Sequence changes in a minibinder modelled against 23S rRNA (uracil-5-)-methyltransferase RumA

The target was 23S rRNA (uracil-5-)-methyltransferase RumA from Bacteroidota, and the sequence used may be only one domain of it.

Target sequence: MKKVFTDDFIATYGTPDVVITDPPREGMHKDVVKQLLKILPKRIVYVSCNSATQARDLSLLSDHYLIKKVQPVDMFPHTQHVENVVLLEGIHV

Starting binder, 89 residues: GSEEEELAKQRDAIVLSKEIVVDGKKYKLAILNLPKGLSKKELKRALRKIKVALEVAFGKVRSLPEAKLIREIDKYLDEIEVLYEVENQ

Every structure and every effect on binding described here was computed by a structure prediction model from its own view of the interface; nothing was measured.

Step 1 was F58D. F58 sat near the end of the binder's second helix, where its ring lay against R43, V45 and L87 of the target. F58D, applied to this binder, was predicted to yield a looser binder of the target, and F58 was kept. D58 made only slight contact with the target's R43 and none with V45 or L87. The likely reason is the loss of a large aromatic surface from a mostly greasy patch, which a small charged side chain could not replace.

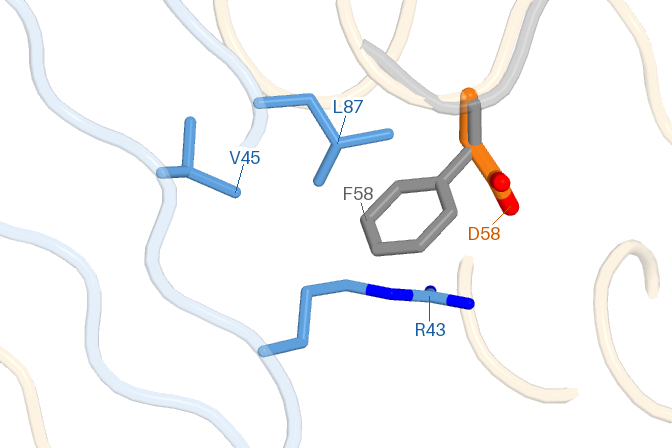
Close-up of F58D, with the old side chain in gray, the new one in orange and the target's R43, V45 and L87 in blue. Each close-up shows one of several predicted models, with close polar atoms joined by dashes; the text goes by what most predictions agree on, which may be fewer bonds.

Step 2 joined two swaps in the binder's second strand, A30V/L32M. A30 touched the target's F5 and P16, L32 touched F5, V19 and T21, and the backbones of both were hydrogen-bonded to the target's strand. The interaction between the target and the A30V/L32M variant was predicted to be unaffected, so the running best stayed as it was. V30 kept the old contacts and added F9, while M32 kept all of its own. Elsewhere the binder's E3 and L7 gained contacts around the target's H29 and K30, while V15 lost F9 and S17 lost Y13. Both new side chains were still uncharged and greasy, which probably suited the same surface.

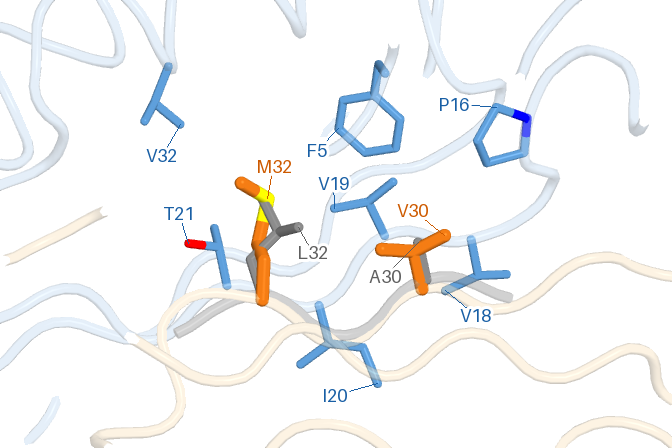
Close-up of L32M and A30V beside the target's F5, P16, V18, V19, I20, T21 and V32.

Step 3 was Y27R, at the start of the same strand, where Y27 only grazed the target's D17. In silico, the Y27R variant's affinity was on par with the running best, and Y27 was retained. R27 came near the target's R43, a residue of the same charge, and the binder's K28 lost its contact with T15. Since Y27 had contributed little contact, there was probably little to lose by replacing it.

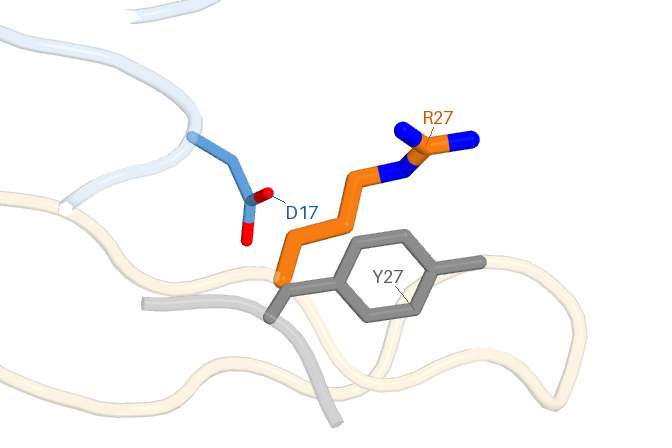
Close-up of Y27R beside the target's D17.

Step 4 was K9Y, on the binder's first helix. K9 had no steady contact with the target in the running best. It is K9Y that was being evaluated, and the resulting binder was predicted to be as tight a binder of the target as the running best; K9 stayed. Y9 made no steady contact either, which is probably why the swap mattered so little.

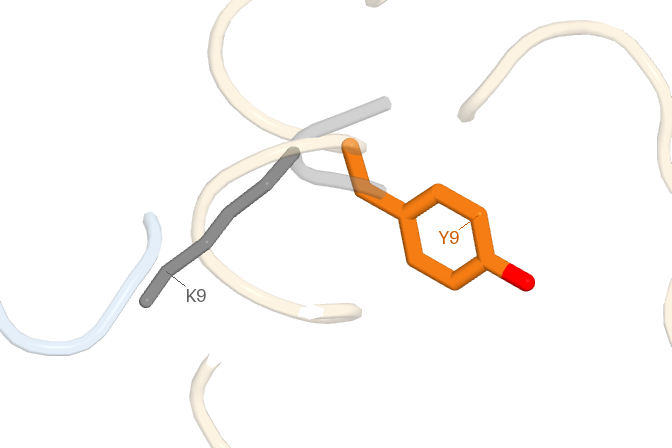
Close-up of K9Y, with the old binder laid onto the new pose and no target residue close enough to be drawn.

Step 5 was I14V/V15E, in the loop after the first helix. I14 barely reached the target's M1, whereas V15 nestled against V4 and F9. I14V/V15E seemed to diminish predicted affinity, and neither swap was carried forward. V14 had no steady contact. E15 stayed against V4 and its side chain hydrogen-bonded to the backbone of F5, but contact with F9 was gone. An acid is a poor partner for a greasy surface, which may have outweighed the new hydrogen bond, although the two swaps were not separated.

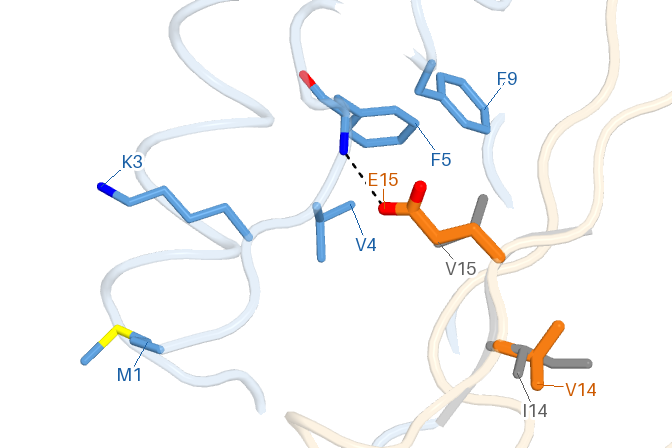
Close-up of V15E and I14V beside the target's M1, K3, V4, F5 and F9.

Step 6 was K28E/I31L, in the second strand. K28 lay along the target's Y13, G14, T15 and P16 and made backbone hydrogen bonds with D17 and V18; I31 rested on I20. With K28E/I31L, the binder appeared, in the model, to bind the target less tightly, and the running best was unchanged. E28 kept the backbone bonds but touched only Y13 and P16 with its side chain, while L31 still rested on I20. Replacing a positive charge with a negative one next to the target's acidic D17 is a plausible cause, though the pair was tested only together.

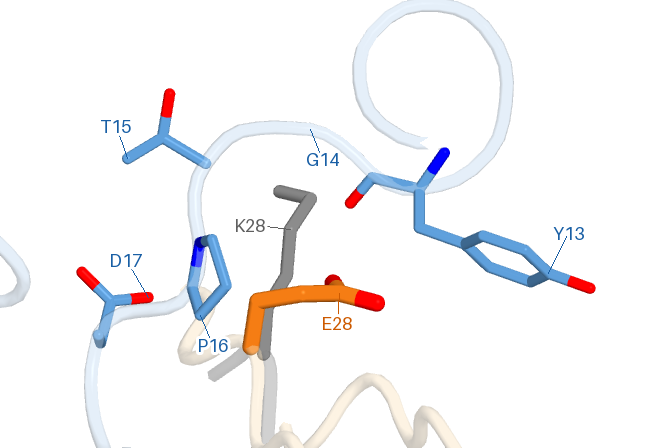
Close-up of K28E beside the target's Y13, G14, T15, P16 and D17.

Step 7 was A53G/L54V, midway along the second helix. A53 sat against the target's V85, and L54 against I20. A53G/L54V, applied to this binder, was predicted to yield a binder of the target equivalent to the running best, which was left unaltered. G53 only skimmed V45, V47, M75 and V85, and V54 still met I20. The binder's K28 lost Y13, while E6 and Q10 picked up contacts around the target's E26, G27 and H29. Both swaps trimmed small amounts of greasy surface, and the gains elsewhere may have made up for it.

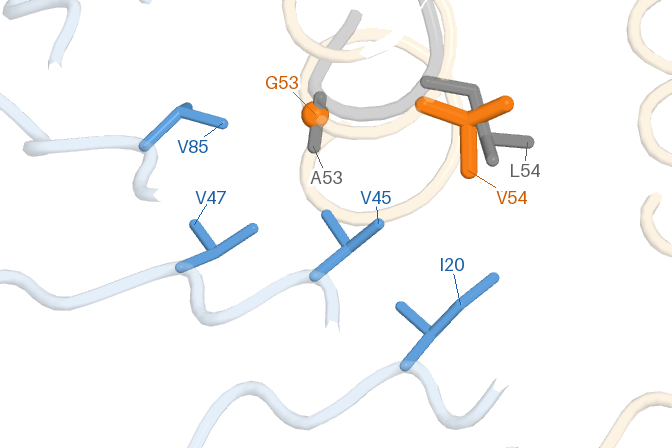
Close-up of A53G and L54V beside the target's I20, V45, V47 and V85.

Step 8 was A30E/K49N. A30, in the second strand, touched F5 and P16 of the target. K49, on the second helix, formed salt bridges with D22 and E83 and also lay against M75 and F76. The interaction between the target and the A30E/K49N variant was predicted to suffer, and both original residues were kept. E30 held its backbone bonds and touched F9, P16 and V19. N49 stayed near M75 and F76 but lost both salt bridges, since asparagine carries no charge. That loss and the acid placed among greasy residues could each have contributed, and the step cannot divide the effect between them.

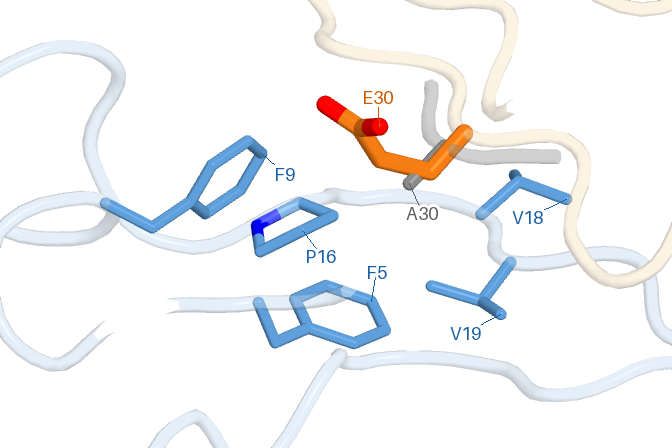
Close-up of A30E beside the target's F5, F9, P16, V18 and V19.

Step 9 was V56I/K68R. V56, on the second helix, touched Q71, V73 and V85 of the target, and its backbone hydrogen-bonded to K69. The binder's own K68, on its third helix, had no steady contact. In silico, the V56I/K68R variant's affinity declined relative to the running best, so neither swap was kept. I56 repeated every contact of V56, and R68 was as detached as K68 had been. The contacts therefore do not explain the result.

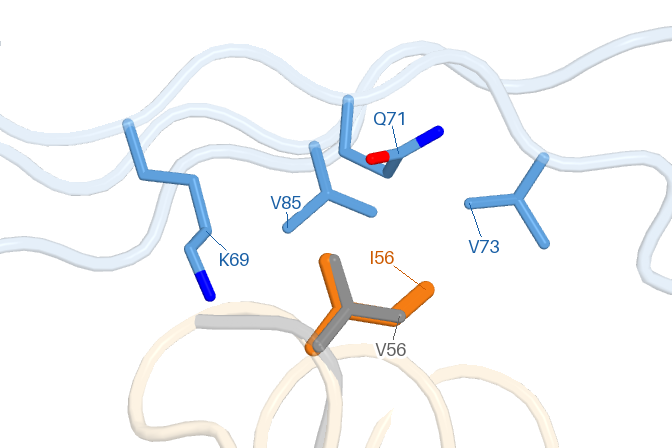
Close-up of V56I beside the target's K69, Q71, V73 and V85.

Step 10 was A30V alone, without the L32M that had accompanied it earlier. A30 again began with contacts to the target's F5 and P16 and backbone bonds to V18 and I20. It is A30V that was being evaluated, and the resulting binder was predicted to be as tight a binder of the target as the running best, in which A30 remained. V30 added F9 to the old contacts, while the binder's V15 lost that same residue and S17 lost Y13. The extra greasy contact was probably offset by these losses. With A30V neutral by itself, L32M had evidently added little to the earlier pair.

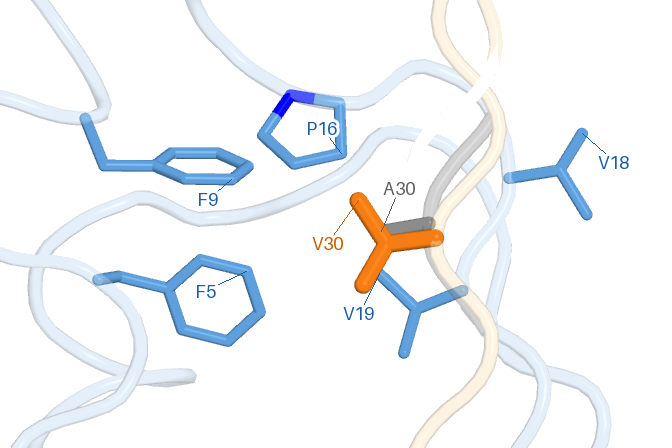
Close-up of A30V beside the target's F5, F9, P16, V18 and V19.

Step 11 was E5I, on the first helix, at a position with no steady target contact. E5I seemed to diminish predicted affinity, and E5 was retained. I5 made no steady contact either, so the interface offers no explanation.

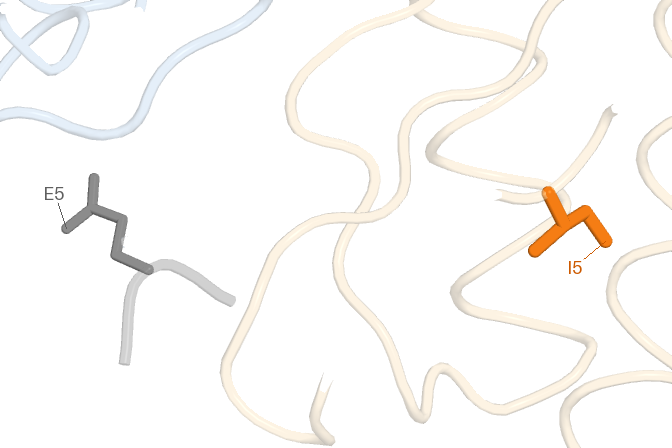
Close-up of E5I, with the old binder laid onto the new pose and no target residue close enough to be drawn.

Step 12 was L32V/R45V. L32, in the second strand, touched the target's F5, V19 and T21; R45, on the second helix, lay on F76. With L32V/R45V, the binder appeared, in the model, to bind the target less tightly, and both swaps were dropped. V32 and V45 touched the same target residues as their predecessors, but the binder's K28 lost T15 and N33 lost D22. Both new side chains were smaller, so they may have filled their sites less well; which one mattered more is unknown.

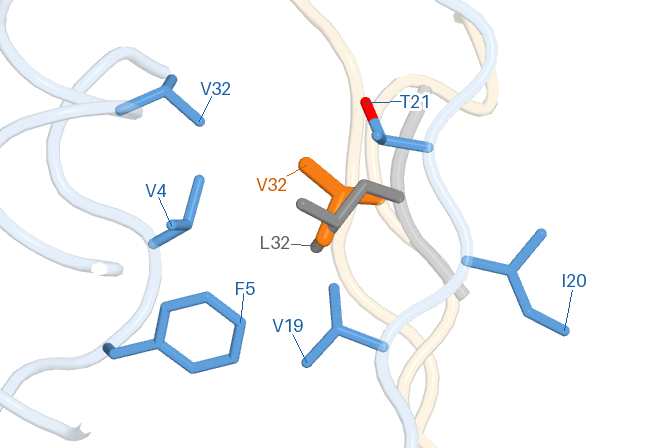
Close-up of L32V beside the target's V4, F5, V19, I20, T21 and V32.

Step 13 was L32R, at the same strand position, starting from L32 and its contacts with F5, V19 and T21. L32R, applied to this binder, was predicted to yield a looser binder of the target, and L32 stayed. R32 touched F5, V19 and V32 of the target and kept its backbone bonds with I20, but the whole binder shifted in its pose. A long, charged side chain was probably a poor fit for a site lined largely with greasy residues.

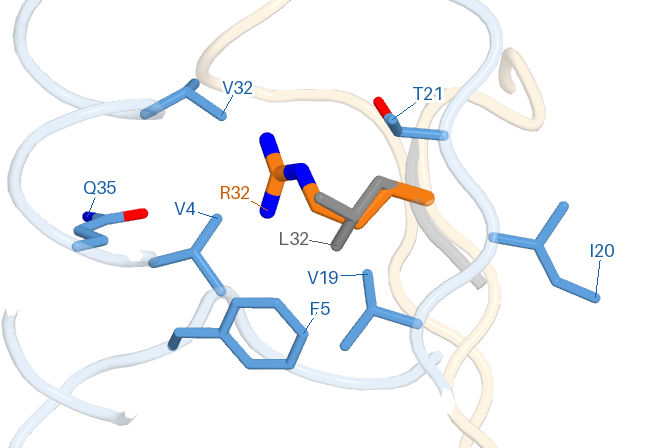
Close-up of L32R beside the target's V4, F5, V19, I20, T21, V32 and Q35.

Step 14 was E5Y, returning to the first helix, where E5 had no steady contact. The interaction between the target and the E5Y variant was predicted to be unaffected, and E5 was kept. Y5 had no steady contact either. Tyrosine, like the isoleucine tried before it, removed the negative charge, so loss of charge alone does not account for the earlier decline.

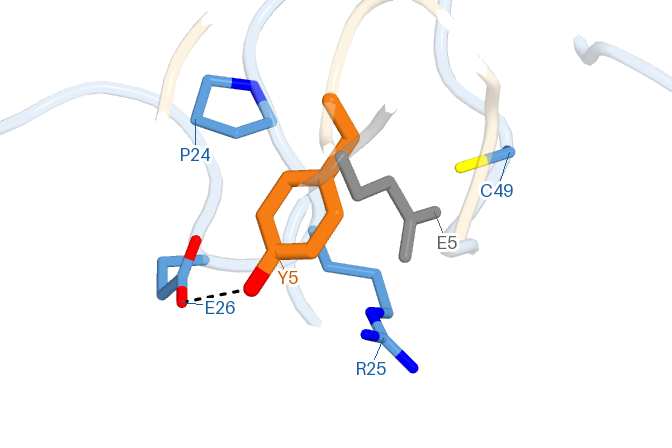
Close-up of E5Y beside the target's P24, R25, E26 and C49.

Step 15 was I50L/P65E. I50, on the second helix, rested on the target's I20, and P65, on the third helix, had no steady contact. In silico, the I50L/P65E variant's affinity improved over the running best, and both swaps were carried forward. L50 only grazed I20 and D22, E65 touched nothing steadily, and the binder's K9 now reached P24. The direct contacts do not explain the gain, and it cannot be assigned to either swap.

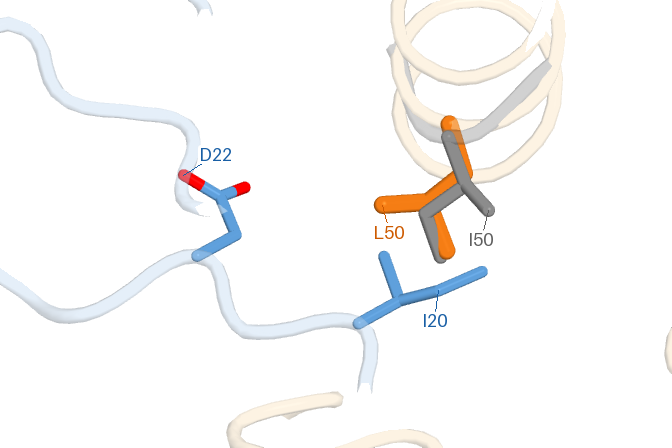
Close-up of I50L beside the target's I20 and D22.

Step 16 was N33D, made on the binder now carrying L50 and E65. N33, in the loop after the second strand, hydrogen-bonded to the target's T21 and touched M1, D22 and P23. It is N33D that was being evaluated, and the resulting binder was predicted to be a tighter binder of the target than the running best; D33 was carried forward. D33 kept the hydrogen bond to T21 and the contacts with D22 and P23, but not M1. The backbone of the binder's G1 gained a hydrogen bond to E83, and K9 reached P23. Those added contacts may have helped, but an acid beside the target's D22 is not an obvious improvement, and the cause stays open.

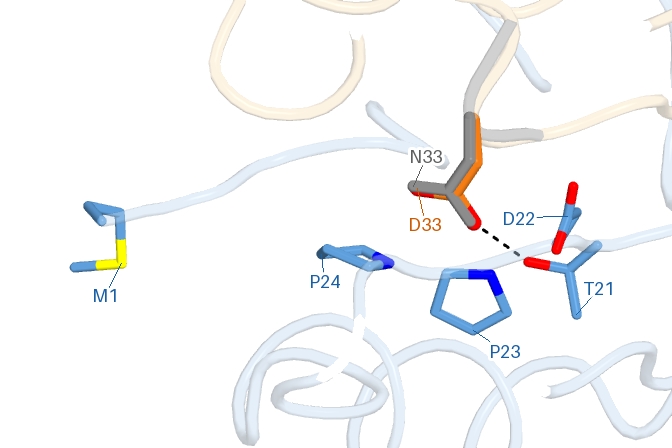
Close-up of N33D beside the target's M1, T21, D22, P23 and P24.

Step 17 was D33E/L54Y. D33 held T21, D22 and P23 as just described, and L54, on the second helix, barely met the target's I20. D33E/L54Y seemed to diminish affinity by a large margin in the model, and the running best kept D33 and L54. E33 gave up all its former contacts for a salt bridge with the target's K2, while Y54 settled on I20. The hydrogen bonds from the binder's G1 to E83 and from E6 to the backbone of R25 also disappeared. Glutamate's extra length may have suited the loop poorly, but the bulkier Y54 could equally be to blame.

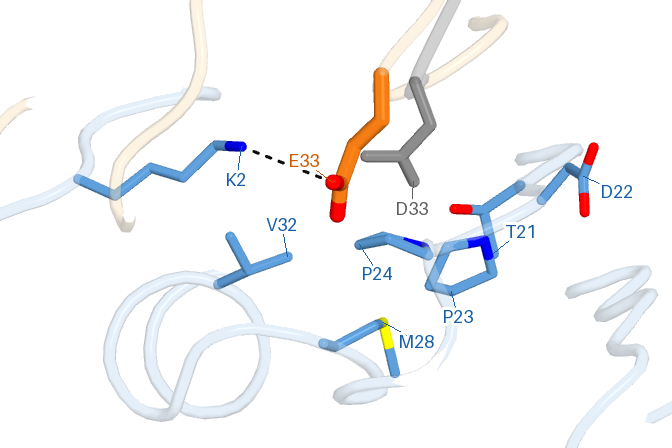
Close-up of D33E beside the target's K2, T21, D22, P23, P24, M28 and V32.

Step 18 was E3Y/L50K. E3, on the first helix, barely touched the target's R25, and L50 grazed I20 and D22. With E3Y/L50K, the binder appeared, in the model, to bind the target less tightly, and neither swap was kept. K50 lay on I20 and formed a salt bridge with D22, Y3 had no steady contact, and the binder's E6 lost its contacts with R25. The new salt bridge evidently did not make up for whatever was lost, perhaps including E6's hold on R25.

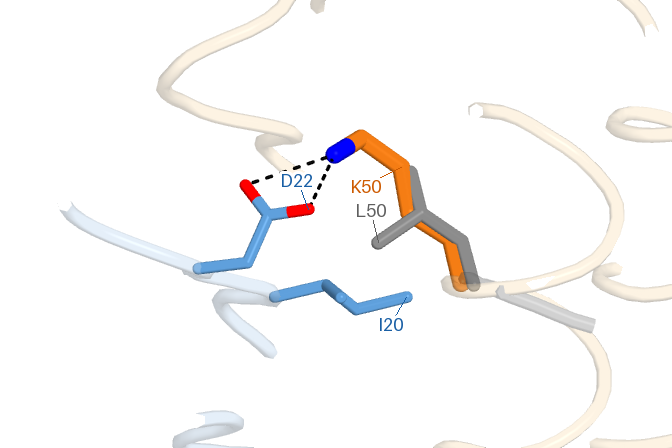
Close-up of L50K beside the target's I20 and D22.

Step 19 was A57D, next to F58 on the second helix. A57 sat against the target's V45. A57D, applied to this binder, was predicted to yield a much looser binder of the target, and A57 was kept. D57 formed a salt bridge with R43 and touched V45 and L87. The likely reason is the cost of placing a charge against greasy residues, which the salt bridge did not repay.

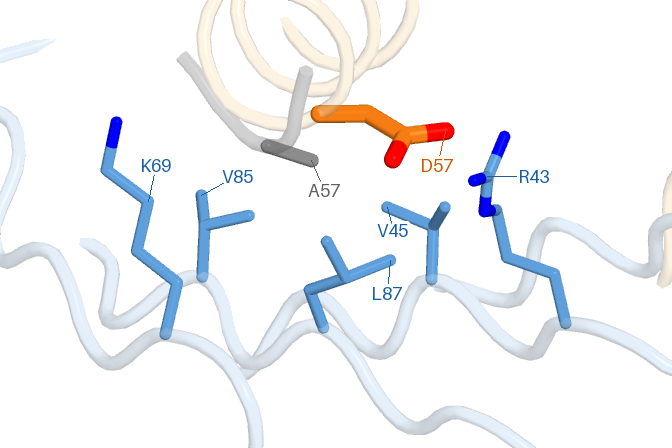
Close-up of A57D beside the target's R43, V45, K69, V85 and L87.

The overall best was therefore the starting binder with I50L, P65E and N33D, predicted to be a far tighter binder than the start.

Final binder: GSEEEELAKQRDAIVLSKEIVVDGKKYKLAILDLPKGLSKKELKRALRKLKVALEVAFGKVRSLEEAKLIREIDKYLDEIEVLYEVENQ

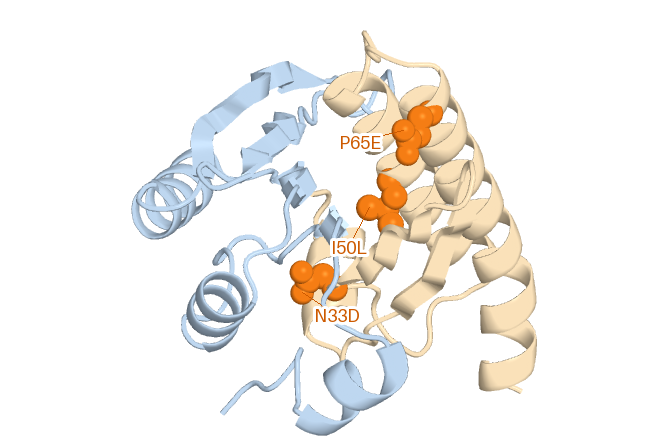
The whole final complex, with the target in pale blue, the binder in pale orange and the side chains that differ from the start shown as orange spheres.

Taken together, the predictions favor a binder that covers two greasy regions of this target and keeps its charges at their edges. The binder's second strand ran beside the target's strand, with K28, A30 and L32 sharing backbone hydrogen bonds with D17, V18 and I20. Position 30 tolerated alanine or valine. Position 32 favored an uncharged, greasy side chain: leucine served well, methionine appeared harmless, arginine was worse, and valine remains in doubt because it was tried only with R45V. Lysine is the safer choice at 28, near D17, though its replacement by glutamate was never tested alone.

On the second helix, A53, V56, A57 and F58 met a patch built around V45, V73, V85 and L87. The predictions favor a large aromatic at 58 and a small, uncharged residue at 57; aspartate was worse at both. K49 paired with D22 and E83, and its positive charge looks worth keeping, again with the doubt left by a paired test.

In the loop, aspartate at 33 was favored over asparagine, while glutamate was part of a much poorer pair. Leucine at 50 came in with a gain shared with P65E, and lysine there belonged to a losing pair. At 15, a greasy residue facing V4 and F9 seems preferable to an acid. Contact alone was an incomplete guide: E5I did worse without touching the target, so even positions away from the interface deserve testing. The main thing to avoid is a charge set against the greasy patches, even where it finds an opposite charge nearby.